The target is a helix-turn-helix transcriptional regulator from Agathobaculum, possibly just one domain of it.

Target sequence: MYGSKYKIIYPALEAWMRANRVSISRLAEMSGVSETTMQNYAYGRHDPRLSLCRRLVELTGIPFEELFNEK

Starting nanobody, numbered sequentially along the chain: DVQLQESGGGLVQAGGSLRLSCAASGSVSSLFVMGWWRQAPGKEREFVARILIGISTKLADSVKGRFTISIDSAENTLALQMNRLKPEDTAVYYCFAIDGRSYWGQGTQVTVSS

Here is the predicted structure of the unmutated complex.
């Protein structure tokens, strides 16, 4: 179940999801993308398009630089 | 589609209050988020506040304790109560909403004079 393959690689996004009890599936719905698309971004399999990045900044209110920092 | 109309902007002296409203119309039953961003002249757009409908609210640190965000779900109207206004709050305030797509209002000017 655990491993780098299924780990959300954006700590600020993960913390936001946990604080708001928002699942990957729900985040995908709020963002207008499929769950698979959101998984691919969250787990680092694909880079997000600018439109998705902008949407996530809008949803979370977290600055782009902080939201997409992989630390 | 969703249409957003802001109102309540204006000129106010520092220390004063304003209440912004944003009326949402159209297919509003699918909205997940409503909120406010602002843009001062020569600056980038800045997050102010948002409601995850039915879940939580968030306010930017610069406005916590001074601004309050609320929604009247019967009227589909978002409100931003702005108290103890400062000159640095001067900006065009934009309502936004999200149903998977983002929608933006045309903006309402708030000017705070010292």
């Amino acid at each position: 179940m655990y491993g780098s393959k299924y780990k959300i690689i954006y700590p600020a996004l993960e913390a936001w999801m946990r604080a708001n009890r928002v699942s990957i599936s729900r985040l995908a719905e709020m963002s207008g993308v499929s769950e698979t698309t959101m998984q691919n971004y969250a787990y680092g399999r694909h880079d997000p398009r600018l439109s998705l990045c902008r949407r996530l900044v809008e949803l979370t209110g977290i600055p782009f630089e902080e939201l997409f920092n992989e630390k | 589609d969703v249409q957003l109309q802001e109102s309540g902007g204006g000129l106010v002296q520092a220390g004063g209050s304003l209440r912004l409203s944003c009326a949402a119309s159209g297919s509003v039953s699918s909205l997940f988020v409503m909120g406010w961003w602002r843009q001062a002249p020569g600056k980038e757009r800045e997050f102010v506040a948002r409601i995850l409908i039915g879940i939580s609210t968030k306010l930017a640190d610069s406005v916590k304790g001074r601004f309050t965000i609320s929604i009247d779900s019967a009227e589909n109207t978002l409100a931003l109560q702005m108290n103890r206004l400062k000159p640095e709050d001067t900006a065009v305030y934009y309502c936004f909403a999200i149903d998977g797509r983002s929608y933006w209002g045309q903006g309402t000017q708030v000017t705070v004079s010292s």

All structures and changes in binding described here are computed predictions, not measurements.

## Val33→Ala

The binder's Val33, in CDR1, rests against the target's Leu59. What does trimming it to alanine do?

Result: The mutant is expected to be a stronger binder and becomes the current lead. Ala33 only grazes Leu59, so the gain does not come from extra contact. A smaller side chain may let neighbouring residues settle better.

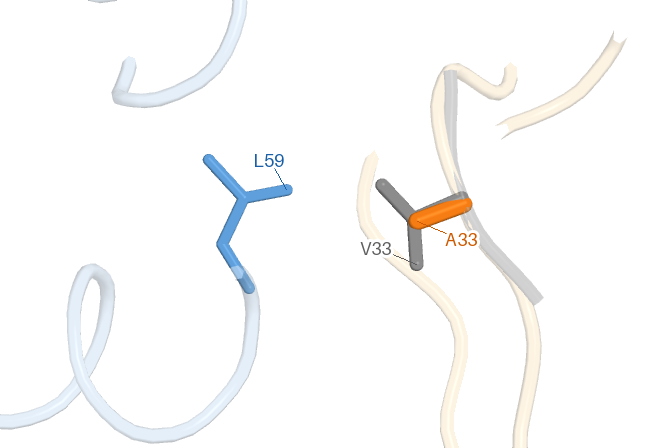
Val33→Ala beside Leu59, with the old side chain in gray, the new one in orange and the target in blue. The close-ups each come from a single predicted structure, whose polar contacts are dashed; the text follows the consensus of the predictions, so the two can differ.

## Asp99→Asn

Asp99, in the binder's CDR3, has no lasting contact with the target. Does removing its negative charge matter?

Result: Predicted binding is essentially unchanged, and the current lead keeps Asp99. Asn99 just brushes the target's Met30, which suggests that the charge here contributes little.

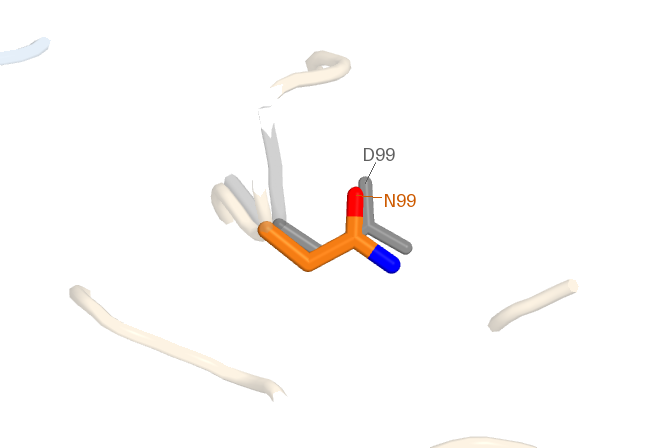
Asp99→Asn, with no target residue near enough to draw.

## Ile98→Leu

The binder's Ile98, in CDR3, lies against the target's Glu58 and Leu59. How does its isomer leucine compare?

Result: The predicted loss is large, and the edit is dropped. The mutant cannot be placed reliably on the target. Leucine is just as hydrophobic but branches farther from the backbone, so this spot probably depends on isoleucine's particular shape.

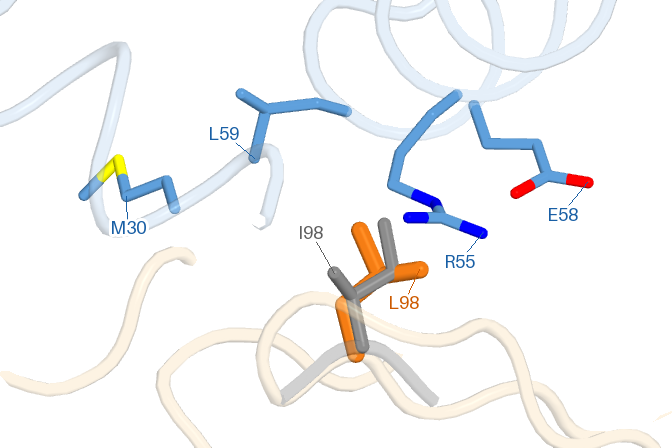
Ile98→Leu with the target's Met30, Arg55, Glu58 and Leu59.

## Gly100→Arg

The backbone of Gly100, in CDR3, hydrogen-bonds to the target's Arg55 and to the backbone of its Met30. What happens when it gains a long, charged side chain?

Result: The edit is expected to reduce affinity sharply, so Gly100 stays. No dependable binding arrangement emerges. Backbone bonds require a close approach, which may leave no room for a side chain.

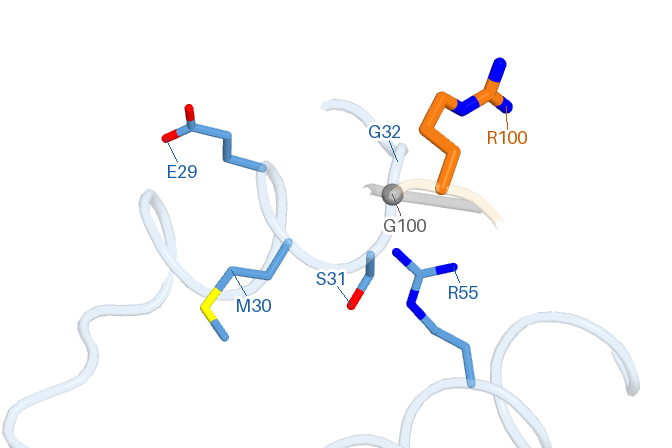
Gly100→Arg with the target's Glu29, Met30, Ser31, Gly32 and Arg55.

## Gly100→Ala

Alanine adds only a methyl group to the binder's Gly100. How does the loop, bonded through its backbone to the target's Met30 and Arg55, respond?

Result: This mutant is also expected to be a much weaker binder, with an uncertain position on the target, and is discarded. Either the space is too tight even for a methyl, or the loop needs backbone angles that only glycine adopts easily.

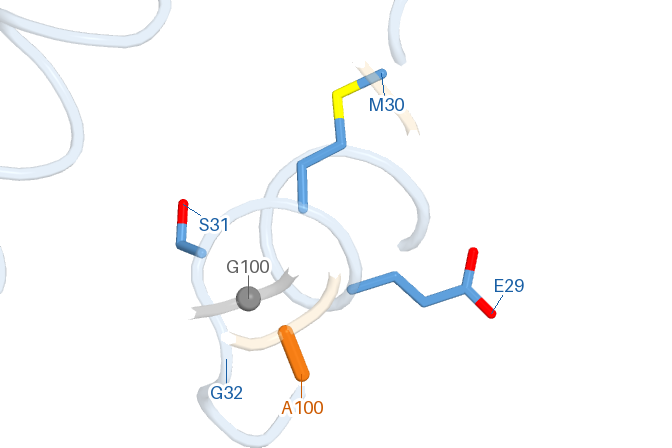
Gly100→Ala with the target's Glu29, Met30, Ser31 and Gly32.

## Arg101→Ile

The binder's Arg101, in CDR3, makes only glancing contact with the target's Arg55. What comes of exchanging its positive charge for a hydrophobic group?

Result: The prediction hardly moves, and the current lead stands. Ile101 is equally peripheral to Arg55, so any repulsion between the two arginines appears unimportant.

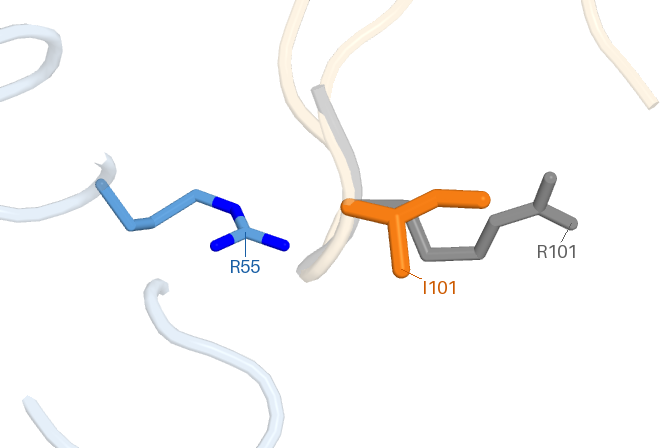
Arg101→Ile beside the target's Arg55.

## Leu52→Ile

Leu52, in the binder's CDR2, nestles against the target's Trp16 and Asn20. What is the effect of moving its branch point?

Result: A steep predicted loss keeps Leu52 in place. The modelled complex is too uncertain to show new contacts. Isoleucine's branch next to the backbone may crowd the loop or spoil the fit against the tryptophan ring.

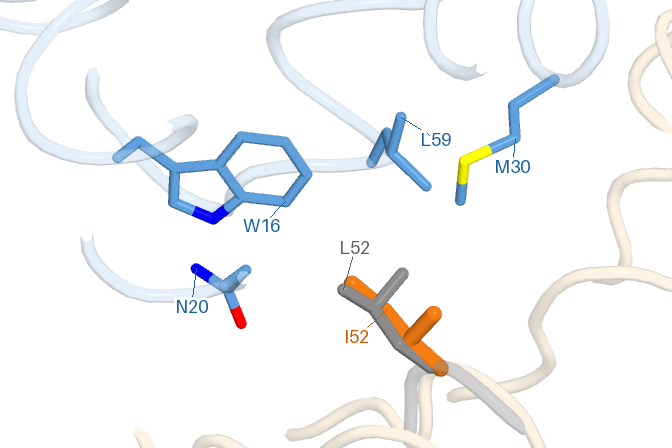
Leu52→Ile with the target's Trp16, Asn20, Met30 and Leu59.

## Gly100→Asn

Asparagine can adopt some of the backbone angles typical of glycine. How does it fare at the binder's Gly100, which bonds to the target's Met30 and Arg55?

Result: It is expected to reduce affinity greatly and is not kept. Again no trustworthy complex is predicted. With arginine, alanine and asparagine all faring alike, the likely problem is having a side chain at all.

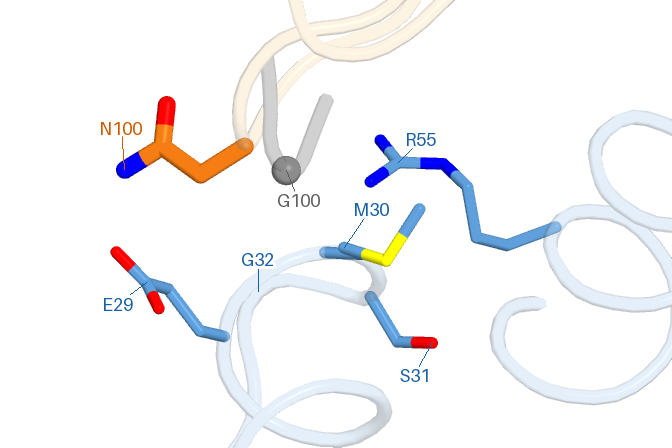
Gly100→Asn with the target's Glu29, Met30, Ser31, Gly32 and Arg55.

## Arg101→Gln

Glutamine is polar but uncharged. Does it make a difference at the binder's Arg101, which skims the target's Arg55?

Result: Expected affinity stays about level, and Arg101 remains. Gln101 also scarcely reaches Arg55. Charged, hydrophobic and polar residues behave similarly here, as would suit a side chain at the edge of the interface.

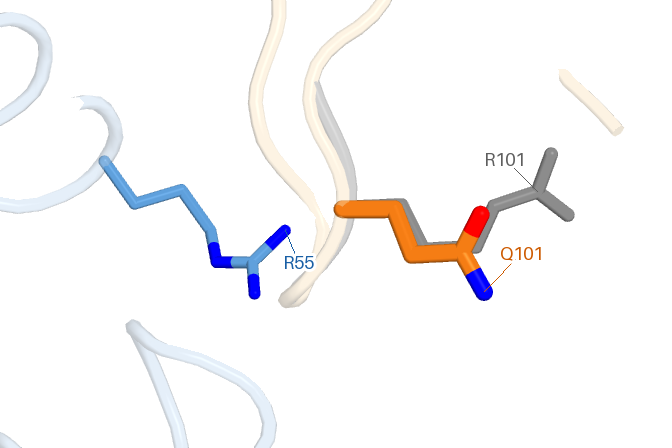
Arg101→Gln beside the target's Arg55.

## Ser56→Ala

The binder's Ser56, in CDR2, hydrogen-bonds to the target's Asn20. What follows from removing its hydroxyl?

Result: The mutant is expected to be a weaker binder and is set aside. Ala56 has lost the bond and makes only faint contact with Asn20. Serine's short polar side chain seems well matched to that amide.

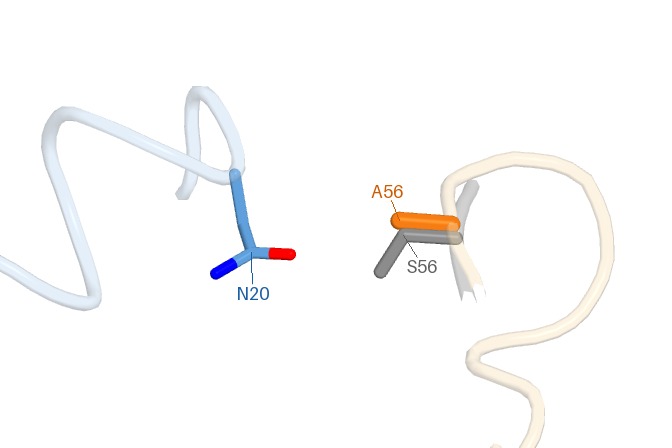
Ser56→Ala beside the target's Asn20.

## Val28→Ile

Val28, in the binder's CDR1, makes no consistent contact with the target. What does one more carbon do there?

Result: The edit is expected to enhance affinity and joins Ala33 in the current lead. Ile28 has no consistent contact either, so the interface does not explain the gain. An indirect effect on the loop's shape is possible.

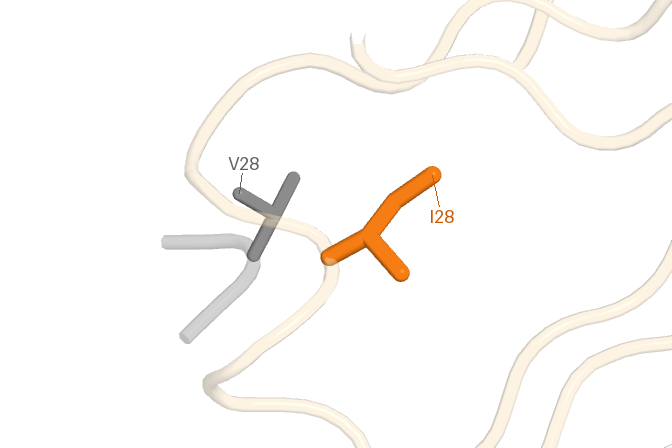
Val28→Ile, with no target residue within drawing range.

## Ser56→Asn

Asparagine can both donate and accept hydrogen bonds. How does it compare with the binder's Ser56 as a partner for the target's Asn20?

Result: There is a predicted loss, so Ser56 stays. Asn56 still bonds to Asn20, but the larger group may do so with poorer geometry. Together with the alanine mutant, this suggests that both small size and polarity count.

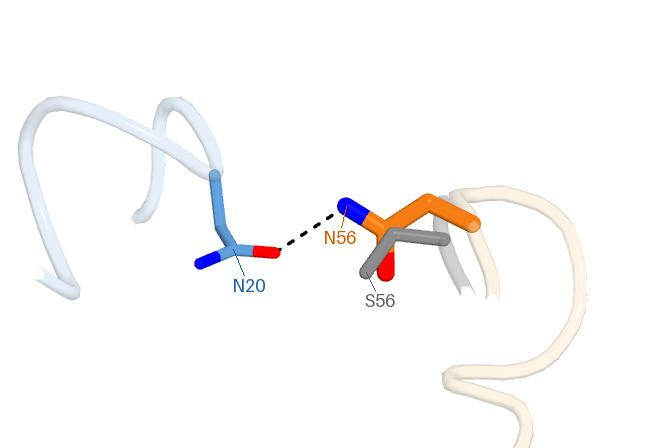
Ser56→Asn beside the target's Asn20.

## Ser102→Lys

Ser102, in the binder's CDR3, hydrogen-bonds to both Arg55 and Glu58 of the target. What does a lysine do between these opposite charges?

Result: The mutant is expected to be a far weaker binder and is dropped. Its placement on the target is unresolved. A long, positive side chain probably cannot reproduce serine's compact bridge, and Arg55 may repel it.

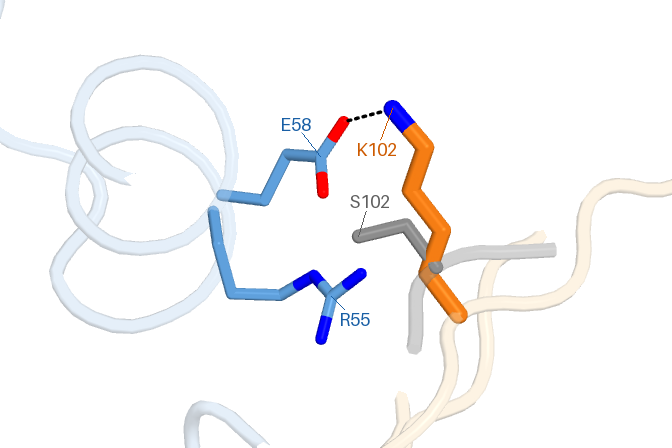
Ser102→Lys with the target's Arg55 and Glu58.

## Phe96→Leu

The binder's Phe96, at the base of CDR3, leans on the target's Glu58. What if the ring gives way to a smaller aliphatic group?

Result: A predicted gain brings Leu96 into the current lead. It still lies against Glu58, so the contact needs no aromatic ring. Leucine may fit more comfortably around a glutamate also touched by the binder's Ile98, Ser102 and Trp104.

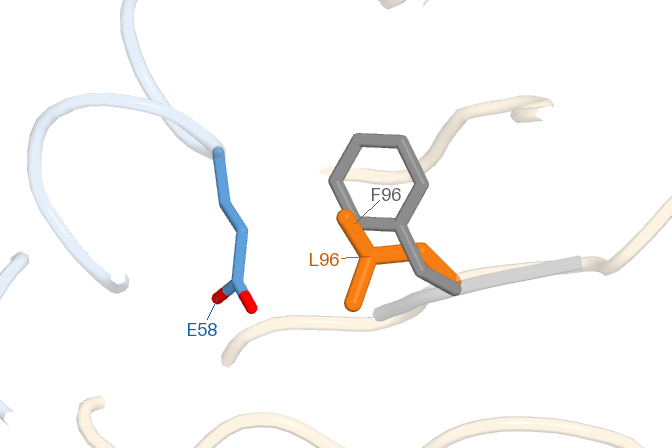
Phe96→Leu beside the target's Glu58.

## Arg50→Asn

Arg50, in the binder's CDR2, hydrogen-bonds to the backbone of the target's Leu59. How does a shorter, neutral residue perform?

Result: This edit is expected to enhance affinity, and the current lead takes on Asn50. The bond to Leu59's backbone persists. Asparagine may supply it without the cost of confining a long, flexible, charged side chain.

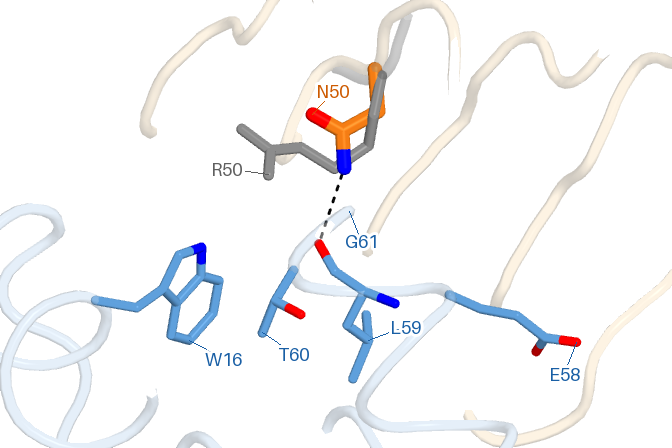
Arg50→Asn with the target's Trp16, Glu58, Leu59, Thr60 and Gly61.

## Ser102→Arg

The binder's Ser102 bridges the target's Arg55 and Glu58 with hydrogen bonds. What changes with arginine in its place?

Result: The predicted loss is severe, and Ser102 is retained. Arg102 lies against Glu58 and forms a salt bridge with it, but also puts positive charge close to Arg55. The binder's Ile98 loses its contact with Arg55 too. As with lysine, bulk and repulsion probably outweigh any attraction to the glutamate.

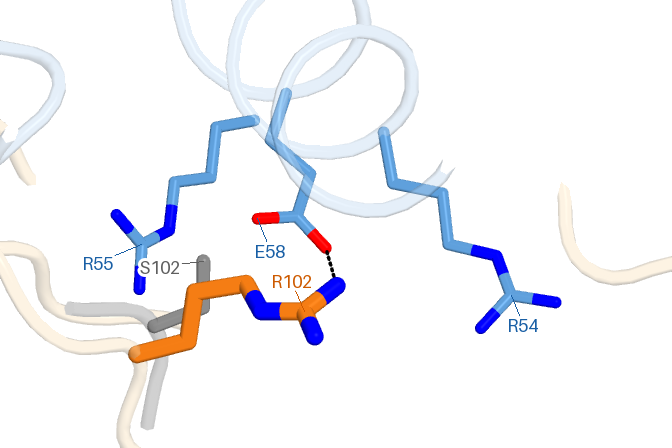
Ser102→Arg with the target's Arg54, Arg55 and Glu58.

## Phe32→Tyr

Phe32, in the binder's CDR1, sits against the target's Arg26, Glu29 and Met30. What does adding a hydroxyl to the ring do?

Result: Binding is predicted to be much the same, so Phe32 stays. Tyr32 still covers Glu29 and Met30 and adds a hydrogen bond to Glu29, but no longer rests on Arg26. The two changes may cancel out.

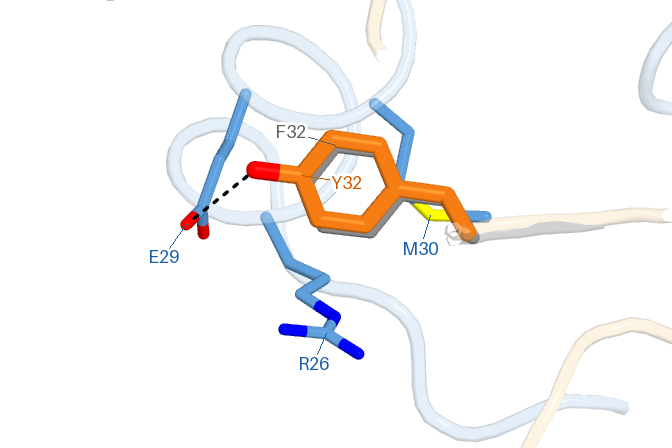
Phe32→Tyr with the target's Arg26, Glu29 and Met30.

## Ile98→Arg

In the current lead, Ile98 fits against the target's Arg55, Glu58 and Leu59. How does arginine fare on this partly charged surface?

Result: It is expected to reduce affinity drastically and is not adopted. The mutant has no well-defined position on the target. Charge near Arg55 may contribute, but since leucine also fares badly, losing isoleucine's shape is the likelier shared cause.

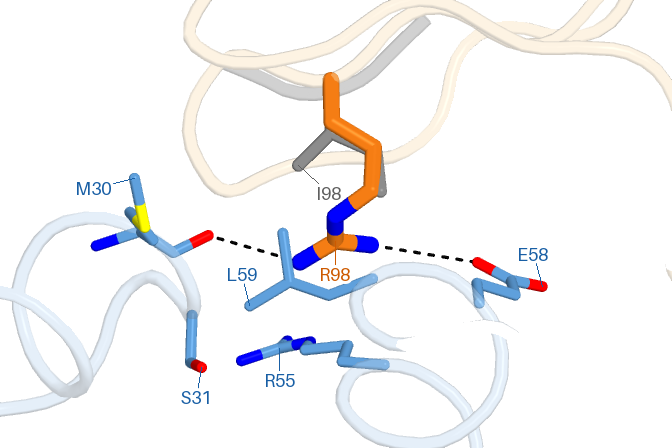
Ile98→Arg with the target's Met30, Ser31, Arg55, Glu58 and Leu59.

## The final design

The best design carries Val28→Ile, Val33→Ala, Arg50→Asn and Phe96→Leu. It is expected to be a much stronger binder than the starting nanobody, and its interface is predicted with confidence.

Final sequence: DVQLQESGGGLVQAGGSLRLSCAASGSISSLFAMGWWRQAPGKEREFVANILIGISTKLADSVKGRFTISIDSAENTLALQMNRLKPEDTAVYYCLAIDGRSYWGQGTQVTVSS

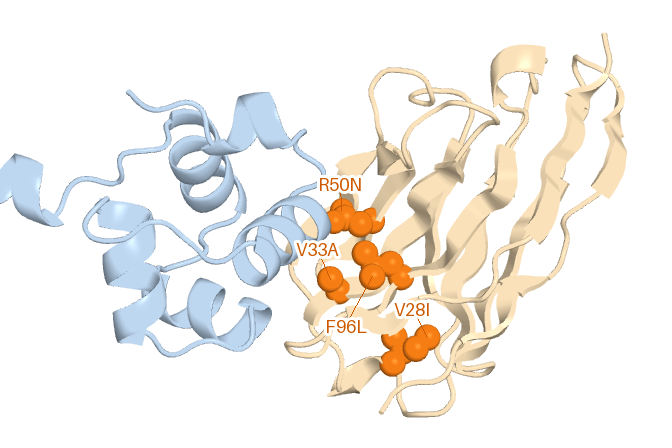
The final complex, with the target in pale blue, the binder in pale orange and the changed side chains as orange spheres.

## What does this target want from a binder?

The predictions favor a close fit to the target's helix bearing Arg55, Glu58 and Leu59. The binder's CDR3 provides it with isoleucine at 98, glycine at 100 for a backbone bond to Arg55, and serine at 102 to bridge Arg55 and Glu58. The framework residues Trp37, Phe47 and Trp104, never varied here, cover the target's Val57, Glu58 and Gly61.

In CDR2, the predictions favor Leu52 against the target's Trp16 and Asn20, and Ser56 bonded to Asn20. In the final model, the binder's Ile55 also touches Asn20, and its Lys58 bonds to the backbone of the target's Thr60. In CDR1, either phenylalanine or tyrosine at 32 suits the target's Glu29 and Met30.

Smaller residues are favored at three binder positions: alanine at 33 and asparagine at 50, both by the target's Leu59, and leucine at 96, against its Glu58. Isoleucine is preferred at 28 for no evident reason, while 99 and 101 tolerate the edits tried.

The predictions argue against adding a side chain at 100, placing long positive residues at 98 or 102, replacing Ser56 with alanine or asparagine, and treating leucine and isoleucine as interchangeable at 52 or 98.